# Side-chain replacements in a minibinder against a SpoU methyltransferase

## Starting design

The starting design was a 65-residue minibinder with two helices joined by a loop, directed at a tRNA/rRNA methyltransferase (SpoU) from Bacteroidales. All structures and outcomes here were computed predictions, not laboratory measurements.

Target sequence: MPIEKTSILEMNRLTTEEYHSAPKVPLTILLDNVRSMHNVGSIFRTADAFRLEELLLVGITGCPPHPLIHKTAIGAEEAVPWRHLDSAIEFLEQCRAAGRTILALEQTHQSIPLGNQPALDDRGAVLIVGNEVHGISDEVIQYADYCLEIPQYGTKHSLNVSVATGIAIYDLCTPYLEMQHSLT

Starting binder: SIAKAIRLLELLFKMYEKSMNRLVHFLKNGRISEEQFLKDVKRDTNKFIENARKIIEKAEEEAKQ

Helix 1 made most of the contacts. Its L8, L11, L12 and M15 lay along the target helix bearing P175, E178, M179 and S182, while K18, R22, H25 and F26 met the target's G115–R123 loop and D145/Y146. The binder's connecting loop placed R31 beside target D145, and helix 2 reached target R123, S182 and L183.

Each round was compared with the parent, the best design up to that point. Residues belong to the binder unless assigned to the target.

## Round 1: L8M/S19A/R31M

L8M/S19A/R31M ranked far worse than the parent, with no reliable placement on the target. L8 had rested against target S182, and S19 had grazed target R123. R31 had formed a salt bridge with target D145 and a hydrogen bond to the backbone of target R100. Methionine can make neither, a plausible cost despite removing a positive charge near target R96.

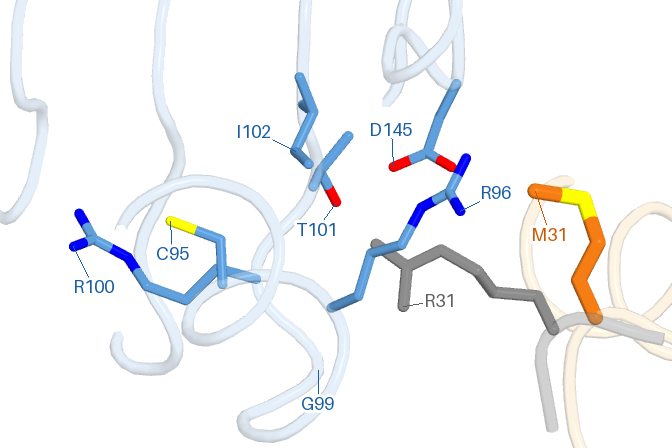
R31M overlaid on the parent's pose near target R96, R100 and D145, with the old side chain gray, the new one orange and target residues blue. In every panel, a dashed line is a polar contact in that particular model; a bond that most other predictions lack is treated as absent in the text.

## Round 2: F26L/N51L

F26L/N51L also ranked far worse, leaving the binder's position uncertain. F26 had lain against target D145, and N51 on helix 2 against target L183. Leucine would seem to suit the latter, nonpolar neighbour, and the old contacts did not reveal which replacement was responsible.

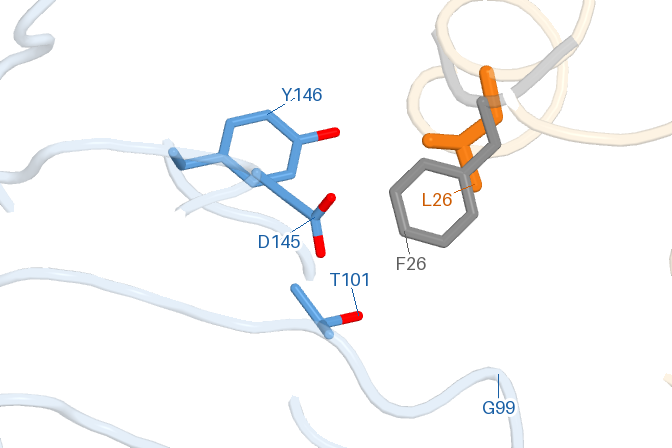
F26L overlaid on the parent's pose near target D145 and Y146.

## Round 3: R7K/D44G

With R7K/D44G the design ranked worse and could not be placed with confidence. R7 had paired with target E178, and D44 with target R123, though close to the like-charged target D121. Lysine keeps the charge with shorter reach, while glycine removes the side chain and may have loosened helix 2.

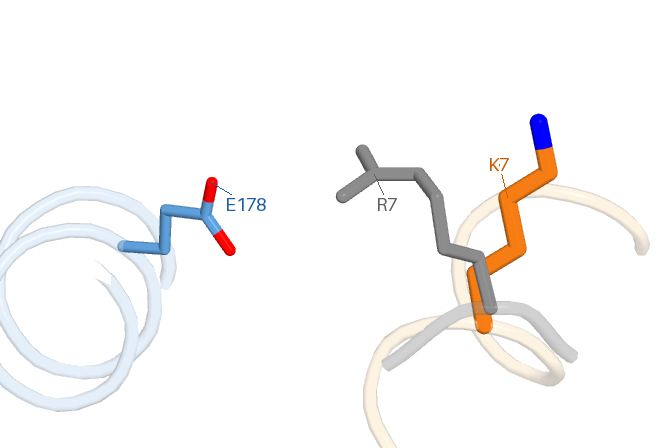
R7K beside target E178.

## Round 4: K18N/T45A

K18N/T45A ranked far worse and yielded no dependable complex. K18 had stretched across target P118 and A119 to hydrogen-bond with the backbone of target G115, a span probably too long for asparagine. T45 had no persistent target contact, though an indirect effect remained possible.

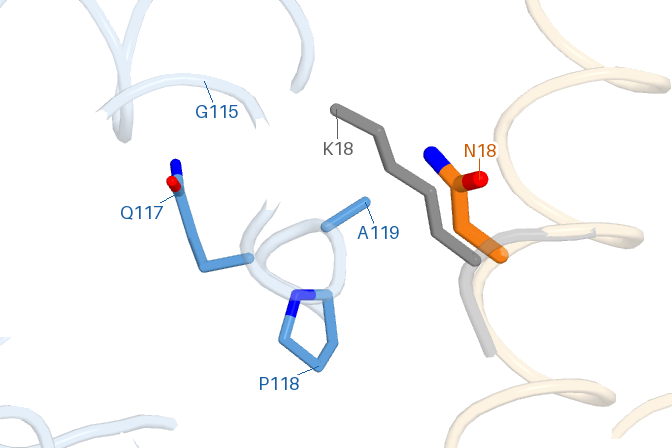
K18N near target G115, P118 and A119.

## Round 5: F26L/R31I/K58E

The F26L/R31I/K58E variant ranked far worse, its position unresolved. F26 and R31 had both engaged target D145, and isoleucine cannot supply a salt bridge. K58 had hydrogen-bonded to the backbone of target S182, where glutamate would likely be unable to act as the donor.

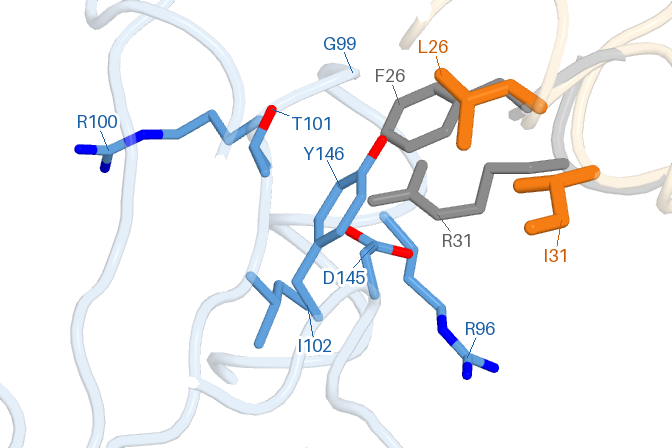
R31I and F26L overlaid on the parent's pose near target R96, R100 and D145.

## Round 6: H25N/R43F/I55V

H25N/R43F/I55V ranked far worse, without a trustworthy pose. H25 had bonded to the backbone of target D145 and leaned on target Y146, while I55 had touched target L183. Both smaller replacements may have lost packing, outweighing any relief from removing R43's charge beside target R123.

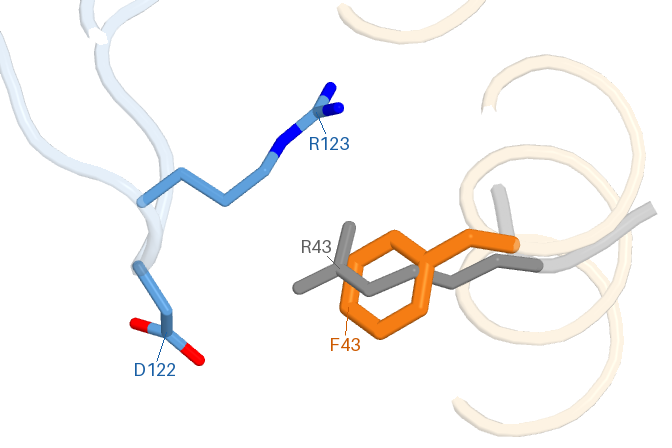
R43F near target D122 and R123.

## Round 7: S19N/R43Y/D44N

S19N/R43Y/D44N ranked far better and became the parent. Where S19 had only brushed target R123, N19 nestled against target A119 and hydrogen-bonded to its backbone and to target D121. Y43 kept contact with target R123 without arginine's like charge. N44 gave up the salt bridge to that residue but also removed a negative charge near target D121.

Neutral polar groups therefore appeared to suit this loop of mixed charge, although no replacement was tested alone. Elsewhere, M15 shifted from target M179 to P175, R22 gained contact with target Y146, and H25 lost its backbone hydrogen bond.

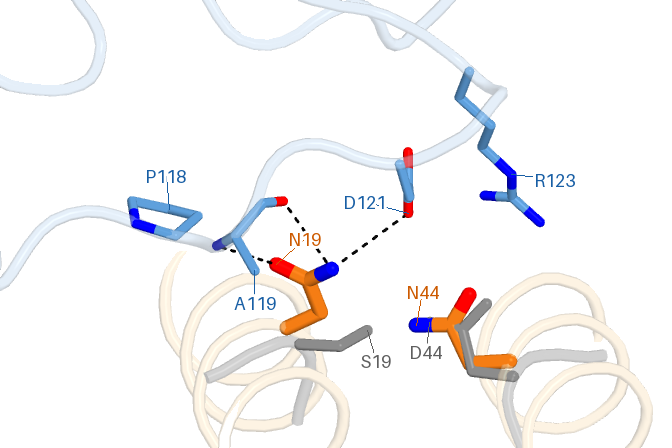
S19N and D44N near target A119, D121 and R123.

## Round 8: N19E/D40E/I55L

Against the new parent, N19E/D40E/I55L ranked far worse and lacked a credible pose. Glutamate at 19 removed the amide that had bonded to target A119 and D121, and probably introduced repulsion from the latter. The other replacements were milder, lengthening D40, a salt-bridge partner of target R123, and reshaping I55, which skimmed target M179 and L183.

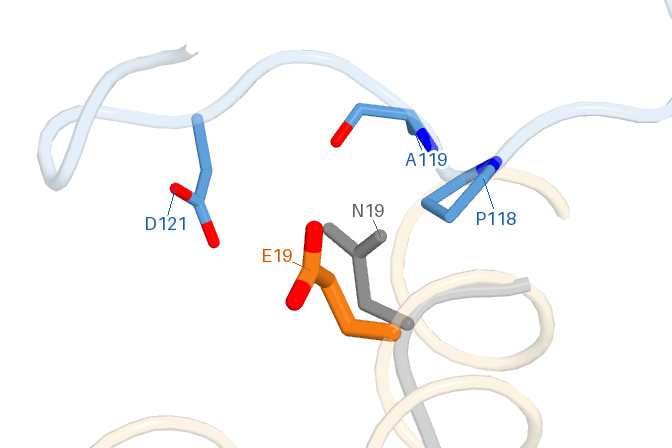
N19E overlaid on the parent's pose near target A119 and D121.

## Round 9: S1G/F26L/K64R

S1G/F26L/K64R ranked far worse. Positions 1 and 64 had no lasting target contact before or after, while L26 only grazed target D145, which F26 had pressed against. R31 lost hydrogen bonds to the backbone of target R96 and R100, and M15 left target P175, suggesting looser seating in this combination.

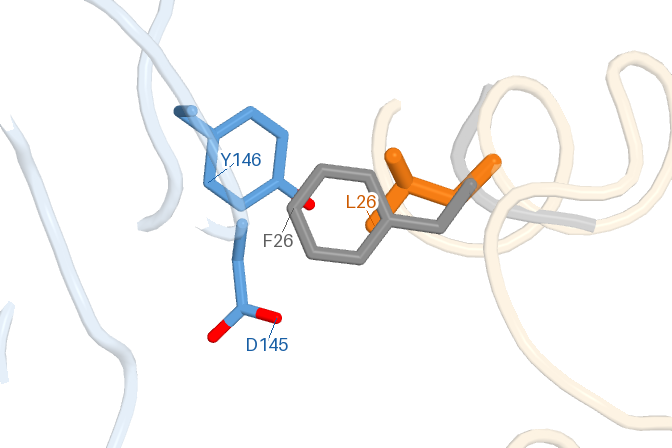
F26L near target D145 and Y146, with the old binder overlaid on the new pose.

## Round 10: F26W/D40N/I55L

F26W/D40N/I55L ranked worse despite added contacts. W26 extended beyond target D145 to G99 and T101, and L55 sat more firmly against target M179 and L183. R22 left target Y146 and bonded to target T101 and D121. However, N40 reduced the salt bridge with target R123 to a hydrogen bond, which may have offset these gains.

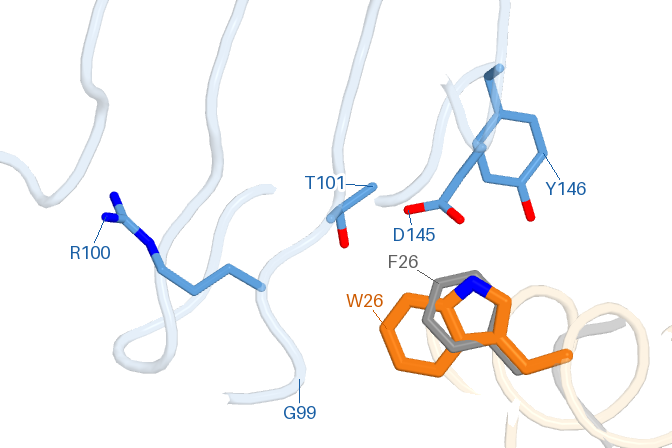
F26W near target G99, T101 and D145.

## Round 11: F13Y/F37Y

F13Y/F37Y ranked better and was carried forward. Neither position, on helices 1 and 2 respectively, touched the target consistently before or after. The added hydroxyls may have affected the binder's own fold, but the contacts offered no explanation.

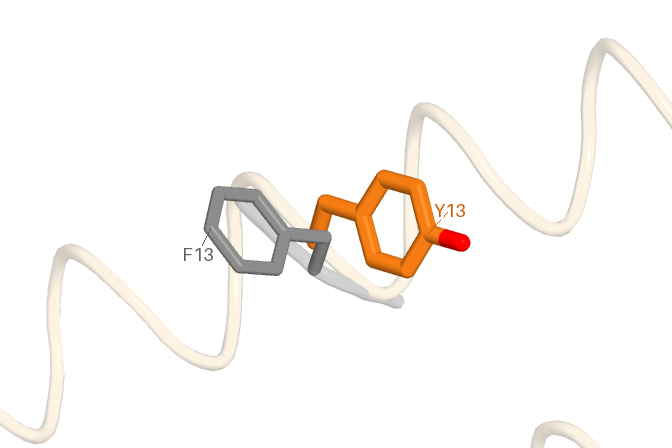
F13Y, with no target residue close enough to draw.

## Round 12: A3E/E17M/K28E

A3E/E17M/K28E ranked about level with the parent, which was retained. These helix 1 positions stayed out of regular contact with the target, consistent with their tolerance of changed charge.

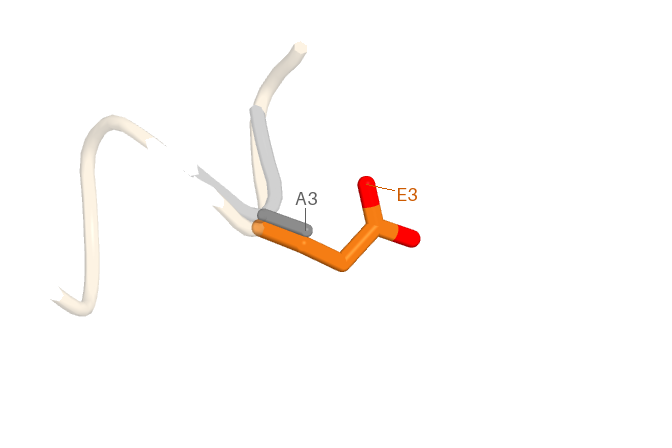
A3E, with no target residue within drawing range.

## Round 13: K4E/F26L

The pair K4E/F26L ranked far worse. E4, like K4, only brushed target S182, while L26 kept F26's contact with target D145 but not with T101. R22 gained hydrogen bonds to target G99 and T101. However, L11 lost target P175, K18 lost target P118, and R31 lost its bond to target R100, suggesting a disturbance along the interface.

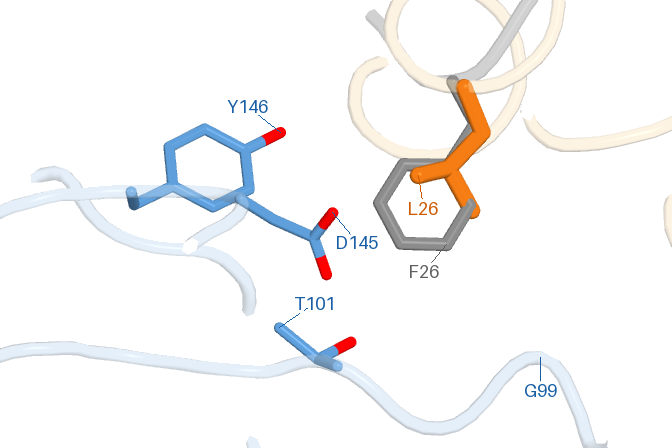
F26L near target T101 and D145.

## Round 14: R7L/L11I/M15F

R7L/L11I/M15F ranked far worse, and no convincing complex emerged. Leucine could not preserve R7's salt bridge with target E178. L11 and M15 had together covered target A119, P175, E178 and M179, a surface that β-branched isoleucine and rigid phenylalanine may have fitted poorly.

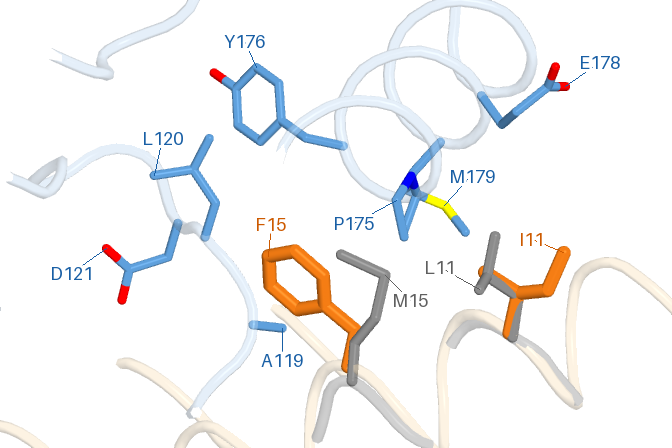
M15F and L11I near target A119, P175, E178 and M179.

## Round 15: L8F/N19E/R31K

With L8F/N19E/R31K, the binder ranked far worse and had no well-defined placement. Phenylalanine added bulk where L8 had met target E178 and S182, and glutamate again displaced the amide bonded to target A119. Lysine retained R31's charge but perhaps could not bridge target D145 and the R100 backbone as arginine's broader head had.

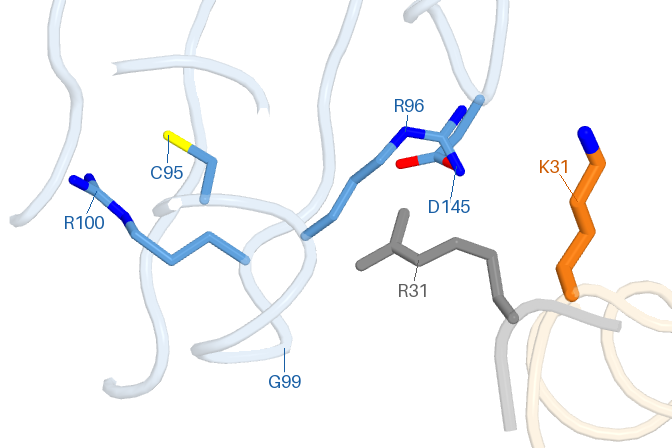
R31K overlaid on the parent's pose near target R96, R100 and D145.

## Round 16: K4M/L12R

K4M/L12R ranked far worse, with the pose in doubt. K4 had been peripheral, just reaching target S182, whereas L12 had rested on target M179. A charged arginine at that hydrophobic contact was the likelier cause.

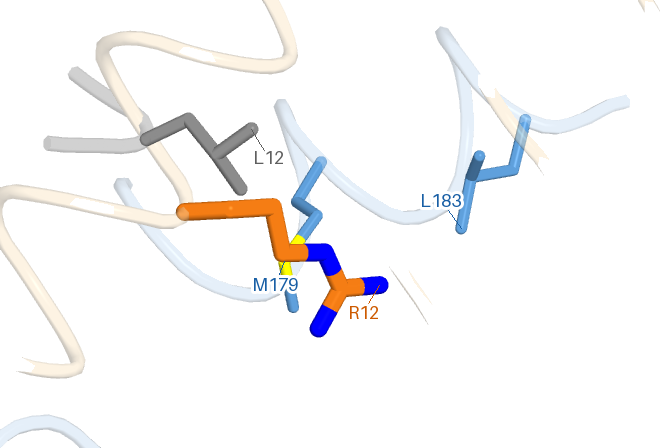
L12R near target M179 and L183.

## Round 17: K4H/H25K/D40E

K4H/H25K/D40E ranked far worse even though each position kept its contacts. H4 grazed target S182, K25 engaged the target's D145 backbone and Y146, and E40 paired with target R123. R22 gained a bond to target T101 and K18 slipped off target P118, changes that did little to explain so large a drop.

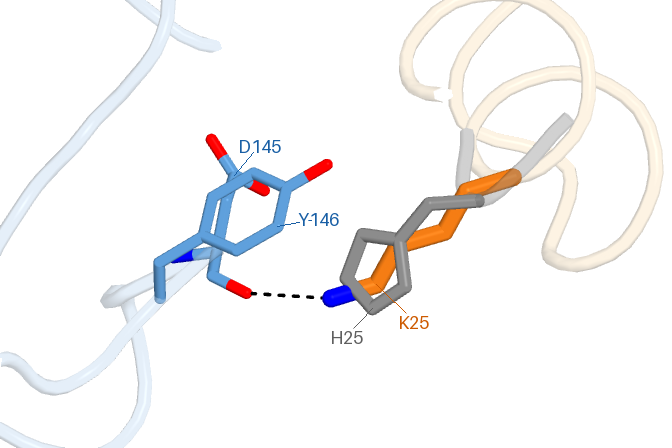
H25K near target D145 and Y146.

## Round 18: K4E/L23A/F26L

K4E/L23A/F26L ranked better and replaced the parent. As in round 13, E4 skimmed target S182, L26 touched target D145 but not T101, and R22 hydrogen-bonded to target T101 and the G99 backbone. This time L11 and K18 kept their proline contacts.

The two variants differed only by L23A, which therefore accounted for the reversal in this background. Position 23 had no stable target contact with either side chain, so the effect was presumably indirect, perhaps through the binder's internal packing near L26.

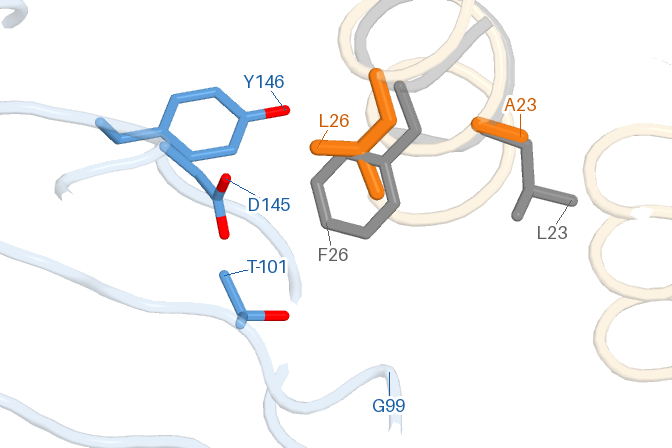
F26L and L23A, with target G99, T101, D145 and Y146 drawn.

## Final design

The round 18 design was the best overall, ranking far better than the start with a confidently predicted interface. It carried K4E/F13Y/S19N/L23A/F26L/F37Y/R43Y/D44N. In its model, N44 hydrogen-bonded to target R123, K47 paired with target D122, and N51 and K54 flanked target L183.

Final binder: SIAEAIRLLELLYKMYEKNMNRAVHLLKNGRISEEQYLKDVKYNTNKFIENARKIIEKAEEEAKQ

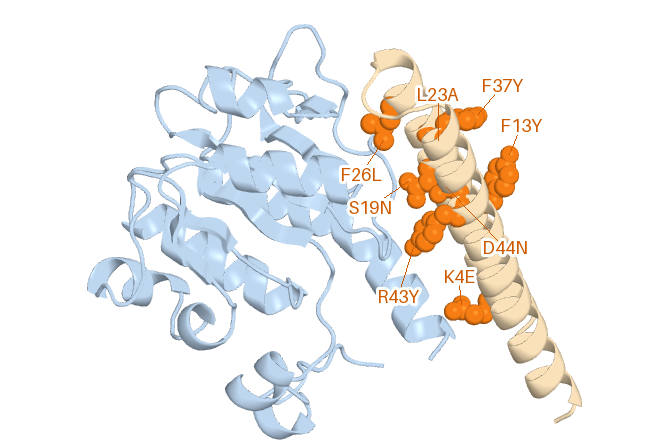
The final complex, with the target pale blue, the binder pale orange and side chains that differ from the start as orange spheres.

## What the predictions favored for this target

Because replacements were always combined, most preferences remain inferences. Against the target helix around P175 and M179, the predictions favored leucines at 8, 11 and 12 and flexible M15, with R7 pairing with target E178 and K58 bonding to the target's S182 backbone. Variants adding aromatic bulk or charge to this hydrophobic patch ranked far worse.

Along the target's G115–R123 loop, they favored long K18, a neutral amide at 19, acidic D40 facing target R123, and uncharged polar residues at 43 and 44. Around target T101, D145 and Y146, R22 and H25 supplied hydrogen bonds and R31 a salt bridge. Leucine at 26 was favored only alongside A23, so positions off the interface also deserve attention.

The predictions argued against glutamate at 19, shortening K18 or replacing R31, and against assuming that more contacts alone make a better design.